# Substitutions in a nanobody against the flagellar chaperone FliS

The target was FliS from Gammaproteobacteria, a secretion chaperone that holds flagellin before export. The site was a helical surface mixing hydrophobic and charged side chains.

Target sequence: MSPSSAALKQYAAVQVQSSVSEASPHRLTAMLFDGAIERINQAKGHMQRGELARQGELISAAMAIVAELAGSLNRDVAPQFVDHLDGLYDYIQRRLLEANRRQDLALLDEAGRLLGTVAEAWHAIGPDRPSAARAGA

Starting nanobody sequence: QLQLVESGGGLVQAGGSMRLSCAASGFTFPPEMGWHRQAPGKQRELVAKILLTVIEYDDSVKGRFTISRDNTKNTVYLQMNSLKVEDTAVYYCAAKVYGSGEAYEYWGQGTQVTVSS

Co-folded model of the target and the binder:
Amino acid sequence: MSPSSAALKQYAAVQVQSSVSEASPHRLTAMLFDGAIERINQAKGHMQRGELARQGELISAAMAIVAELAGSLNRDVAPQFVDHLDGLYDYIQRRLLEANRRQDLALLDEAGRLLGTVAEAWHAIGPDRPSAARAGA
Amino acid sequence: QLQLVESGGGLVQAGGSMRLSCAASGFTFPPEMGWHRQAPGKQRELVAKILLTVIEYDDSVKGRFTISRDNTKNTVYLQMNSLKVEDTAVYYCAAKVYGSGEAYEYWGQGTQVTVSS
């Protein structure tokens, strides 16, 4: 039995493709936005149907993704811009929490729209200043 | 403290153009900036705003007004074309900053725009 050489080549090919796919912090951030927005949209459906447990699970998951977005900000490059974005993420999380508590579709819509606007702005604004200056200086 | 200073208002004939400017000081890149207007006897209404780079217009001004932002000067502009008498109002610059789980609004003093027929 000598399948290990073929399996290693197969794993190496997958690993190369995966590392290229995950090399972009901008793309990873975009995937997090998509994940949070999808959960908000699903939660809206459950809220309209009065399905409180599923609504709460999805809103909590969306809030966790927004917290991860906030935690991934590189303050070294643009600290004032990062502060503004942190504040906006915190506001969105507050809207999500209140929407869940009050069963308020309008607050959930606001949170989803703001998060979608941030996602769109992220694509239009260049990434955080890279830290290559620290390594090259 | 965030301060907003408008300029560029005045008298213009219908069909004309005018450009308003609003300089922000005390913050670098407030995440949301825009323009509202208040005609005599009416409530203040949104004209246009930028949240980061995403733009929203009131339907009554779409295609005629253009909002833009110069981050190097921390300034937002409103280019108003094809002006109508109905556009006569005091135009206010506004900014919104987010912090501590809250949204904070700041307003300029306003600049008069008068469109004569």

Residues are numbered sequentially along each chain, without an antibody scheme. In the starting design, the binder's CDR1 lay against target Q80 and H84, CDR2 against F81 and the stretch from R113 to A121, and CDR3 along G87 to R94. All structures and binding effects here were computed, not measured. Each variant was made from, and compared with, the best design so far, called the reference.

## T28→L/V54→L/G101→M

Binder T28 in CDR1 hydrogen-bonded to target Q80 and, through a backbone bond, to H84. V54 in CDR2 rested against target T117, E120 and A121, and G101 in CDR3 made a backbone hydrogen bond to target D90. The variant was a poorer predicted binder, with no reliable placement on FliS. Losing the threonine hydroxyl or the glycine's flexibility may have mattered, but the effects could not be separated.

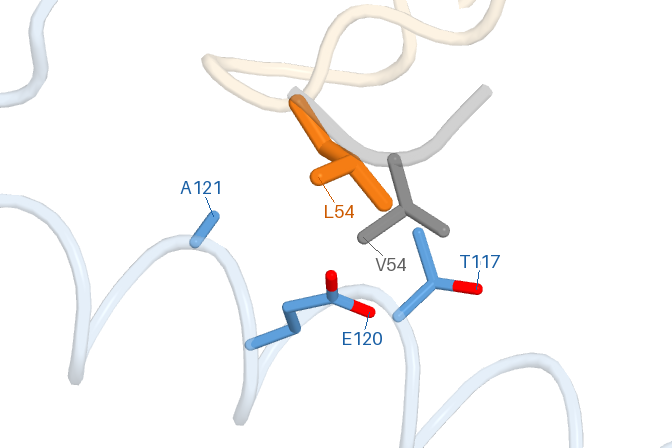
V54→L beside target T117, E120 and A121, with the old side chain in gray, the new one in orange and target residues in blue. Only one of the repeated predictions is pictured each time, with dashes for its possible hydrogen bonds; the text follows the consensus of the predictions, so the two can differ.

## L51→T

Binder L51 in CDR2 lay against target T117. Predicted affinity was lower with threonine, and the complex could not be modelled with confidence. A shorter, more polar side chain probably covered this part of the helix less well.

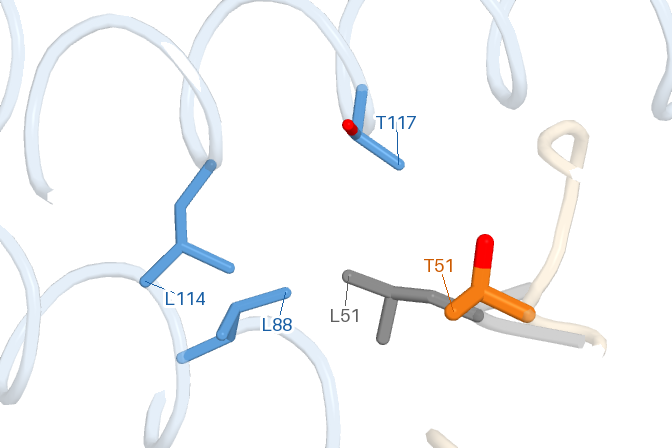
L51→T overlaid on the reference pose, with target L88, L114 and T117.

## V97→R

Binder V97 in CDR3 only grazed target H84. The calculation disfavored arginine and gave no dependable pose. So light a contact explained little, though a long, charged side chain may have been hard to accommodate there.

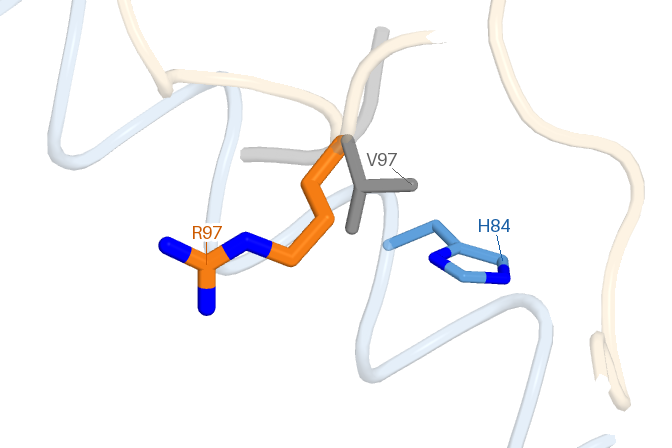
V97→R overlaid on the reference pose, with target H84.

## T28→F/P30→A

In CDR1, T28 held hydrogen bonds to target Q80 and H84, while P30 brushed H84. By the model, this variant was less likely to bind, and its position was uncertain. Either the missing hydroxyl or a loop loosened by removing proline could have been responsible.

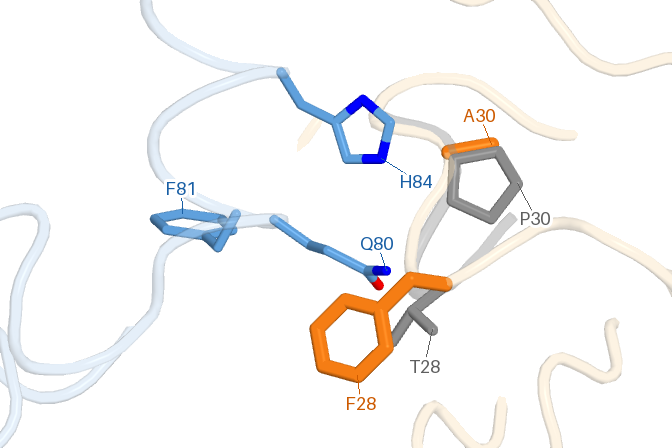
T28→F/P30→A overlaid on the reference pose, with target Q80, F81 and H84.

## T28→Y/P31→L

Binder T28, the partner of target Q80 and H84, was replaced together with P31, which sat against H84. The modelled interface improved, and the variant became the reference. Y28 gave up the hydrogen bonds and leaned on H84, while L31 touched both H84 and target F81. Leucine's longer hydrophobic reach was a plausible benefit, although neither substitution was tested alone.

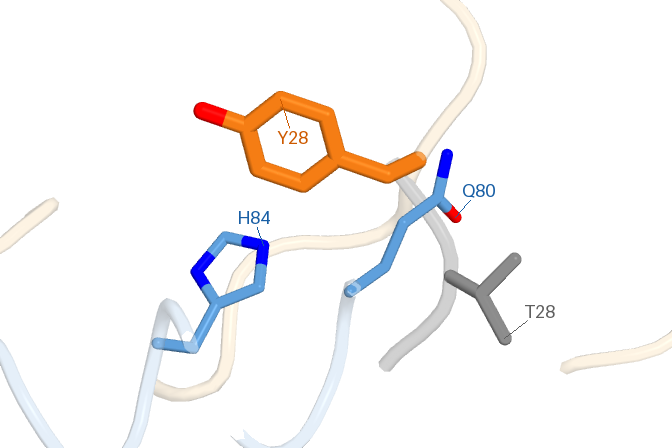
T28→Y with target Q80 and H84.

## F27→N

Binder F27 in CDR1 had no persistent contact with FliS. Predicted affinity was essentially unchanged with asparagine, so the reference was kept. N27 only skimmed target Q80, suggesting that neither side chain contributed much directly.

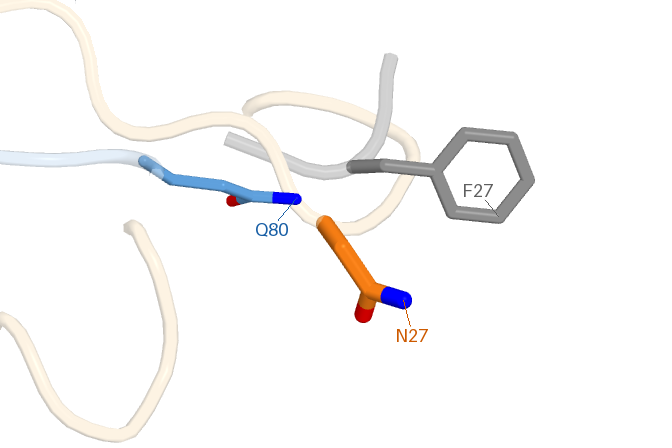
F27→N with target Q80.

## F27→N/G99→R

Binder F27, which lacked a steady contact, was now changed along with G99 in CDR3, which lightly touched target G87. The calculation favored the pair, and both were carried forward. Neither new residue held a lasting contact, but binder T53 in CDR2 gained one with target L8. Since F27→N alone had been neutral, the gain pointed to G99→R, at least alongside N27. The local contacts did not explain it, and an effect on loop shape was only a possibility.

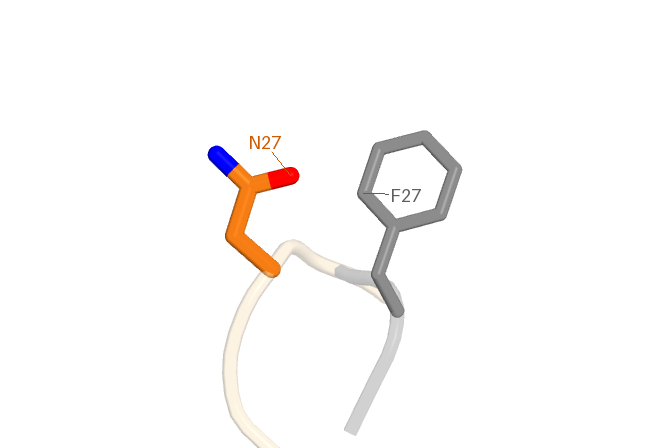
F27→N with the earlier binder overlaid on the new pose and no target residue near enough to draw.

## L52→W/V54→Y/G101→S

In CDR2, L52 nestled among target F81, V118 and A121, and V54 met T117, E120 and A121. Binder G101 made its backbone hydrogen bond to target D90. The variant was a much poorer predicted binder, with no trustworthy pose. Two large aromatic side chains may have crowded a surface suited to smaller ones, and serine may also have disturbed CDR3.

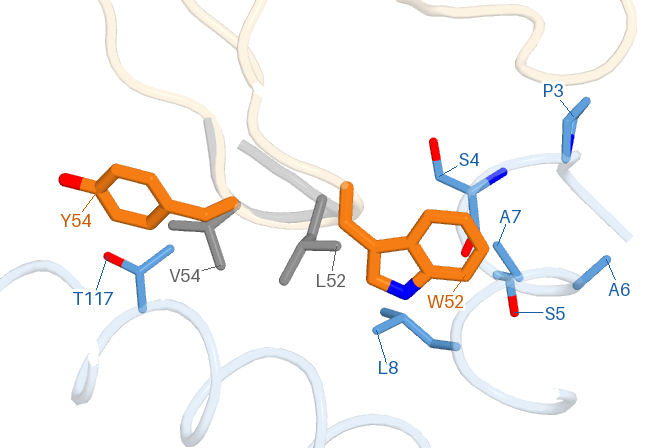
L52→W/V54→Y overlaid on the reference pose, with target P3 through L8 and T117.

## L51→Q/Y98→R

Binder L51 touched target T117, and Y98 in CDR3 spread across target G87, L88, Y91 and L114. Predicted affinity fell sharply, and no new contacts could be assigned reliably. Both substitutions put strongly polar groups into largely nonpolar packing, which was the likely cost.

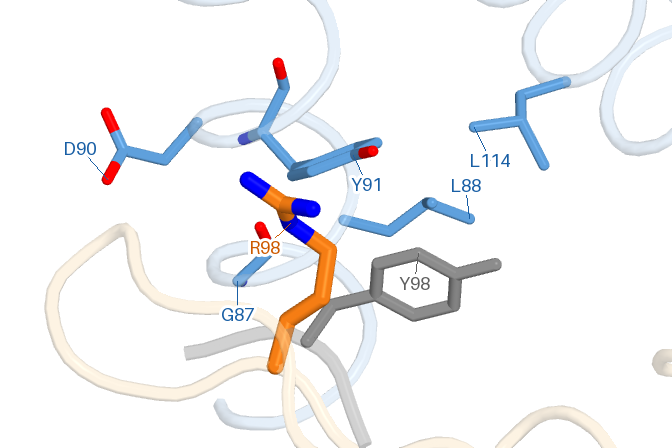
Y98→R overlaid on the reference pose, with target G87, L88, D90, Y91 and L114.

## Y28→N/Y98→I

Binder Y28 leaned on target H84, while Y98 covered target G87, L88, Y91 and L114. Replacing both tyrosines was strongly disfavored by the calculation and left the binding mode unresolved. Glycine leaves a shallow space on a helix, and a flat ring may have filled the one at G87 better than branched isoleucine could. A cost from N28 could not be excluded.

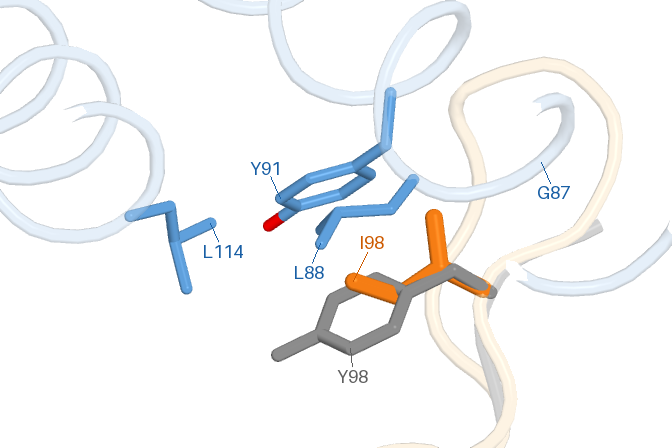
Y98→I overlaid on the reference pose, with target G87, L88, Y91 and L114.

## L51→N

Binder L51, resting on target T117, was again changed alone. With asparagine the nanobody was far less likely to bind, by the model, and had no convincing placement. Asparagine resembles leucine in shape but ends in an amide that is costly to bury. Together with the threonine and glutamine variants, this suggested a need for nonpolar character here.

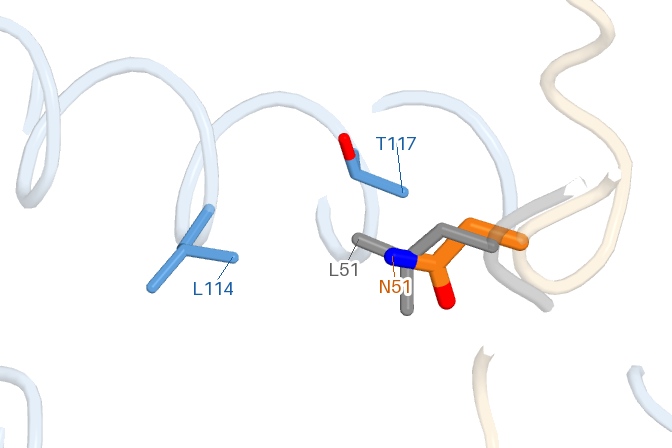
L51→N with target L114 and T117.

## Y98→M/R99→G

In CDR3, Y98 lay over target G87, L88, Y91 and L114, whereas R99 had no stable partner. The modelled interface deteriorated severely, leaving no credible pose. Hydrophobicity without a ring may have been insufficient at position 98, but the variant also undid the earlier G99→R, so the cause was ambiguous.

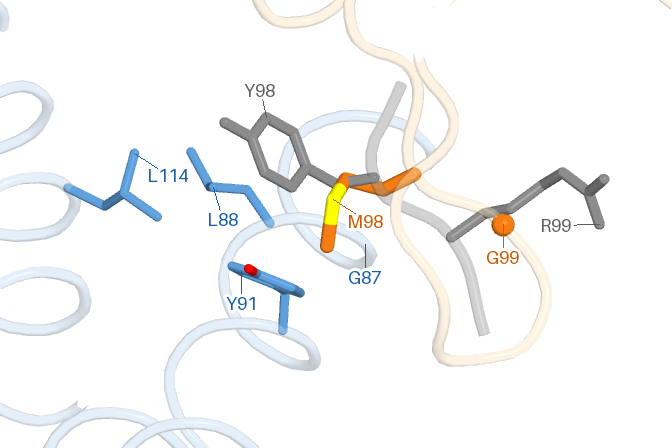
Y98→M/R99→G overlaid on the reference pose, with target G87, L88, Y91 and L114.

## F29→S/E102→W

Binder F29 in CDR1 made a backbone hydrogen bond to target H84. E102 in CDR3, salt-bridged to target R94 in the starting design, by now only brushed Y91. Predicted affinity was lower for this pair. S29 kept the backbone bond and W102 made only glancing contact with Y91, but binder T53 lost its packing against target L8. With local contacts so similar, an indirect shift of the loops was a possible cause.

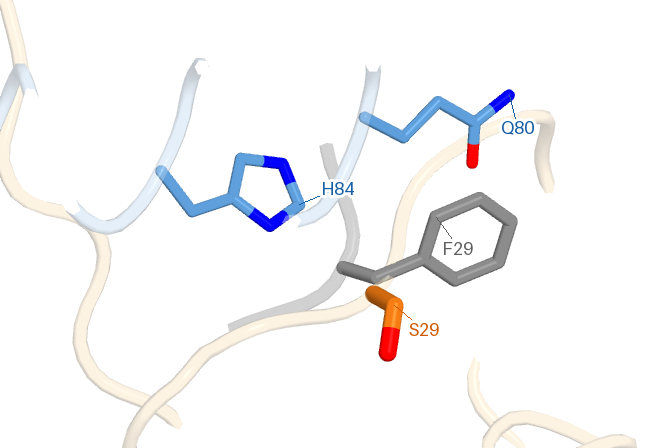
F29→S with target Q80 and H84.

## L52→N/G101→F

Binder L52 occupied the patch formed by target F81, V118 and A121, and G101 hydrogen-bonded through its backbone to target D90. The calculation heavily disfavored the variant and could not place it securely. An amide probably suited the hydrophobic patch poorly, and phenylalanine may have strained a loop shape that glycine allowed.

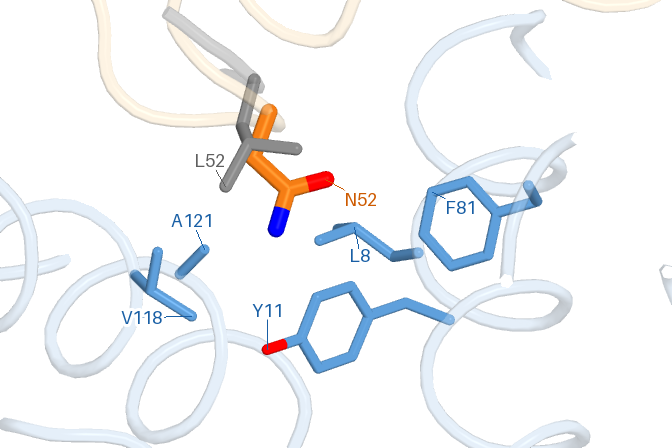
L52→N with target L8, Y11, F81, V118 and A121.

## Y28→T

Binder Y28, which lay against target H84, was returned to the starting threonine. This gave a better predicted binder and a new reference. T28 both touched H84 and hydrogen-bonded to it, so a compact hydroxyl side chain appeared to suit the histidine better than a large ring. In hindsight, the gain from T28→Y/P31→L may have come from the leucine, although the background had since changed.

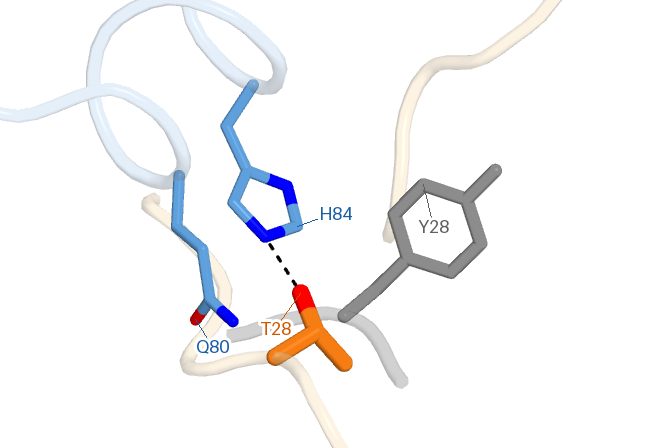
Y28→T with target Q80 and H84.

## E32→D/T53→G/I55→T

Binder E32 in CDR1 grazed target L114. In CDR2, T53 now just reached target A121, and I55 had no consistent contact. The variant was more likely to bind, by the model, and became the reference.

D32 still grazed L114, while G53 and T55 held no steady contacts. Elsewhere, binder L51 gained packing against target L88, but binder L31, L52 and Y98 lost theirs against target L85, A121 and L114, respectively. This mixed exchange did not clearly explain the gain. CDR2 may have settled differently, and no single substitution could be credited.

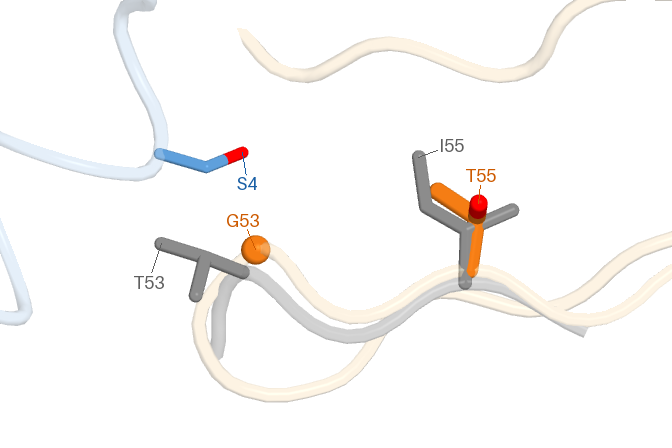
T53→G/I55→T with target S4, the earlier binder overlaid on the new pose.

## D32→S/L52→F/S100→T

Binder L52 sat against target L8, F81 and V118. D32 lightly touched target L114, and S100 in CDR3 skimmed target D90 and R94. Predicted affinity was far lower, with no well-defined complex, and the reference stood. Phenylalanine may have been too bulky or rigid for the leucine's space, consistent with the tryptophan variant, though the other substitutions could have contributed.

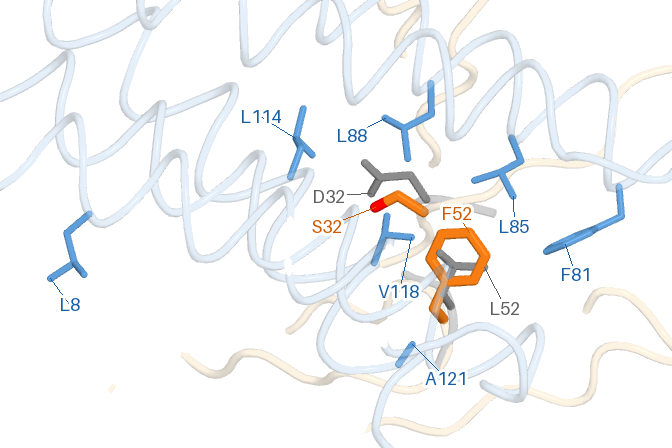
D32→S/L52→F overlaid on the reference pose, with target L8, F81, L85, L88, L114, V118 and A121.

## F27→N/P31→L/E32→D/T53→G/I55→T/G99→R

The best design overall carried these accumulated substitutions. It was a far better predicted binder than the starting nanobody, and its interface was modelled with confidence.

Final nanobody sequence: QLQLVESGGGLVQAGGSMRLSCAASGNTFPLDMGWHRQAPGKQRELVAKILLGVTEYDDSVKGRFTISRDNTKNTVYLQMNSLKVEDTAVYYCAAKVYRSGEAYEYWGQGTQVTVSS

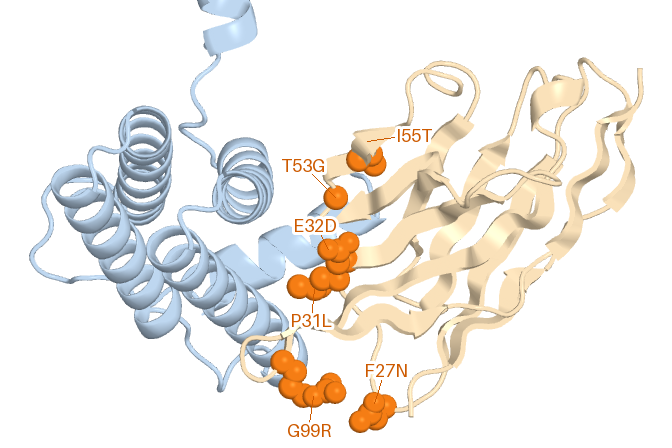
The final complex, with FliS in pale blue, the nanobody in pale orange and side chains that differ from the start as orange spheres.

The predictions favored moderately sized aliphatic side chains across the FliS helices. Binder L31 lay on target F81 and H84, L51 on L88 and T117, L52 on L8, F81 and V118, and V54 on T117, E120 and A121. In CDR3 they favored aromatic Y98 over target G87, L88 and Y91, with the small binder A103 also against Y91.

The favored polar contacts were the hydrogen bond from binder T28 to target H84 and the backbone bond from binder G101 to target D90. Binder N27, G53, T55 and R99 arrived in favored variants without steady contacts of their own, suggesting that positions beside the interface were worth varying. Binder K49 remained near the like-charged target R113, an untested possible liability.

The predictions argued most directly against polar residues at binder position 51 and against tyrosine in place of T28. They also disfavored arginine at 97. On weaker evidence, because these changes came only in combinations, they favored avoiding aromatic or polar replacements for L52, larger residues at 54, loss of the ring at 98, and any of the side chains tried in place of G101.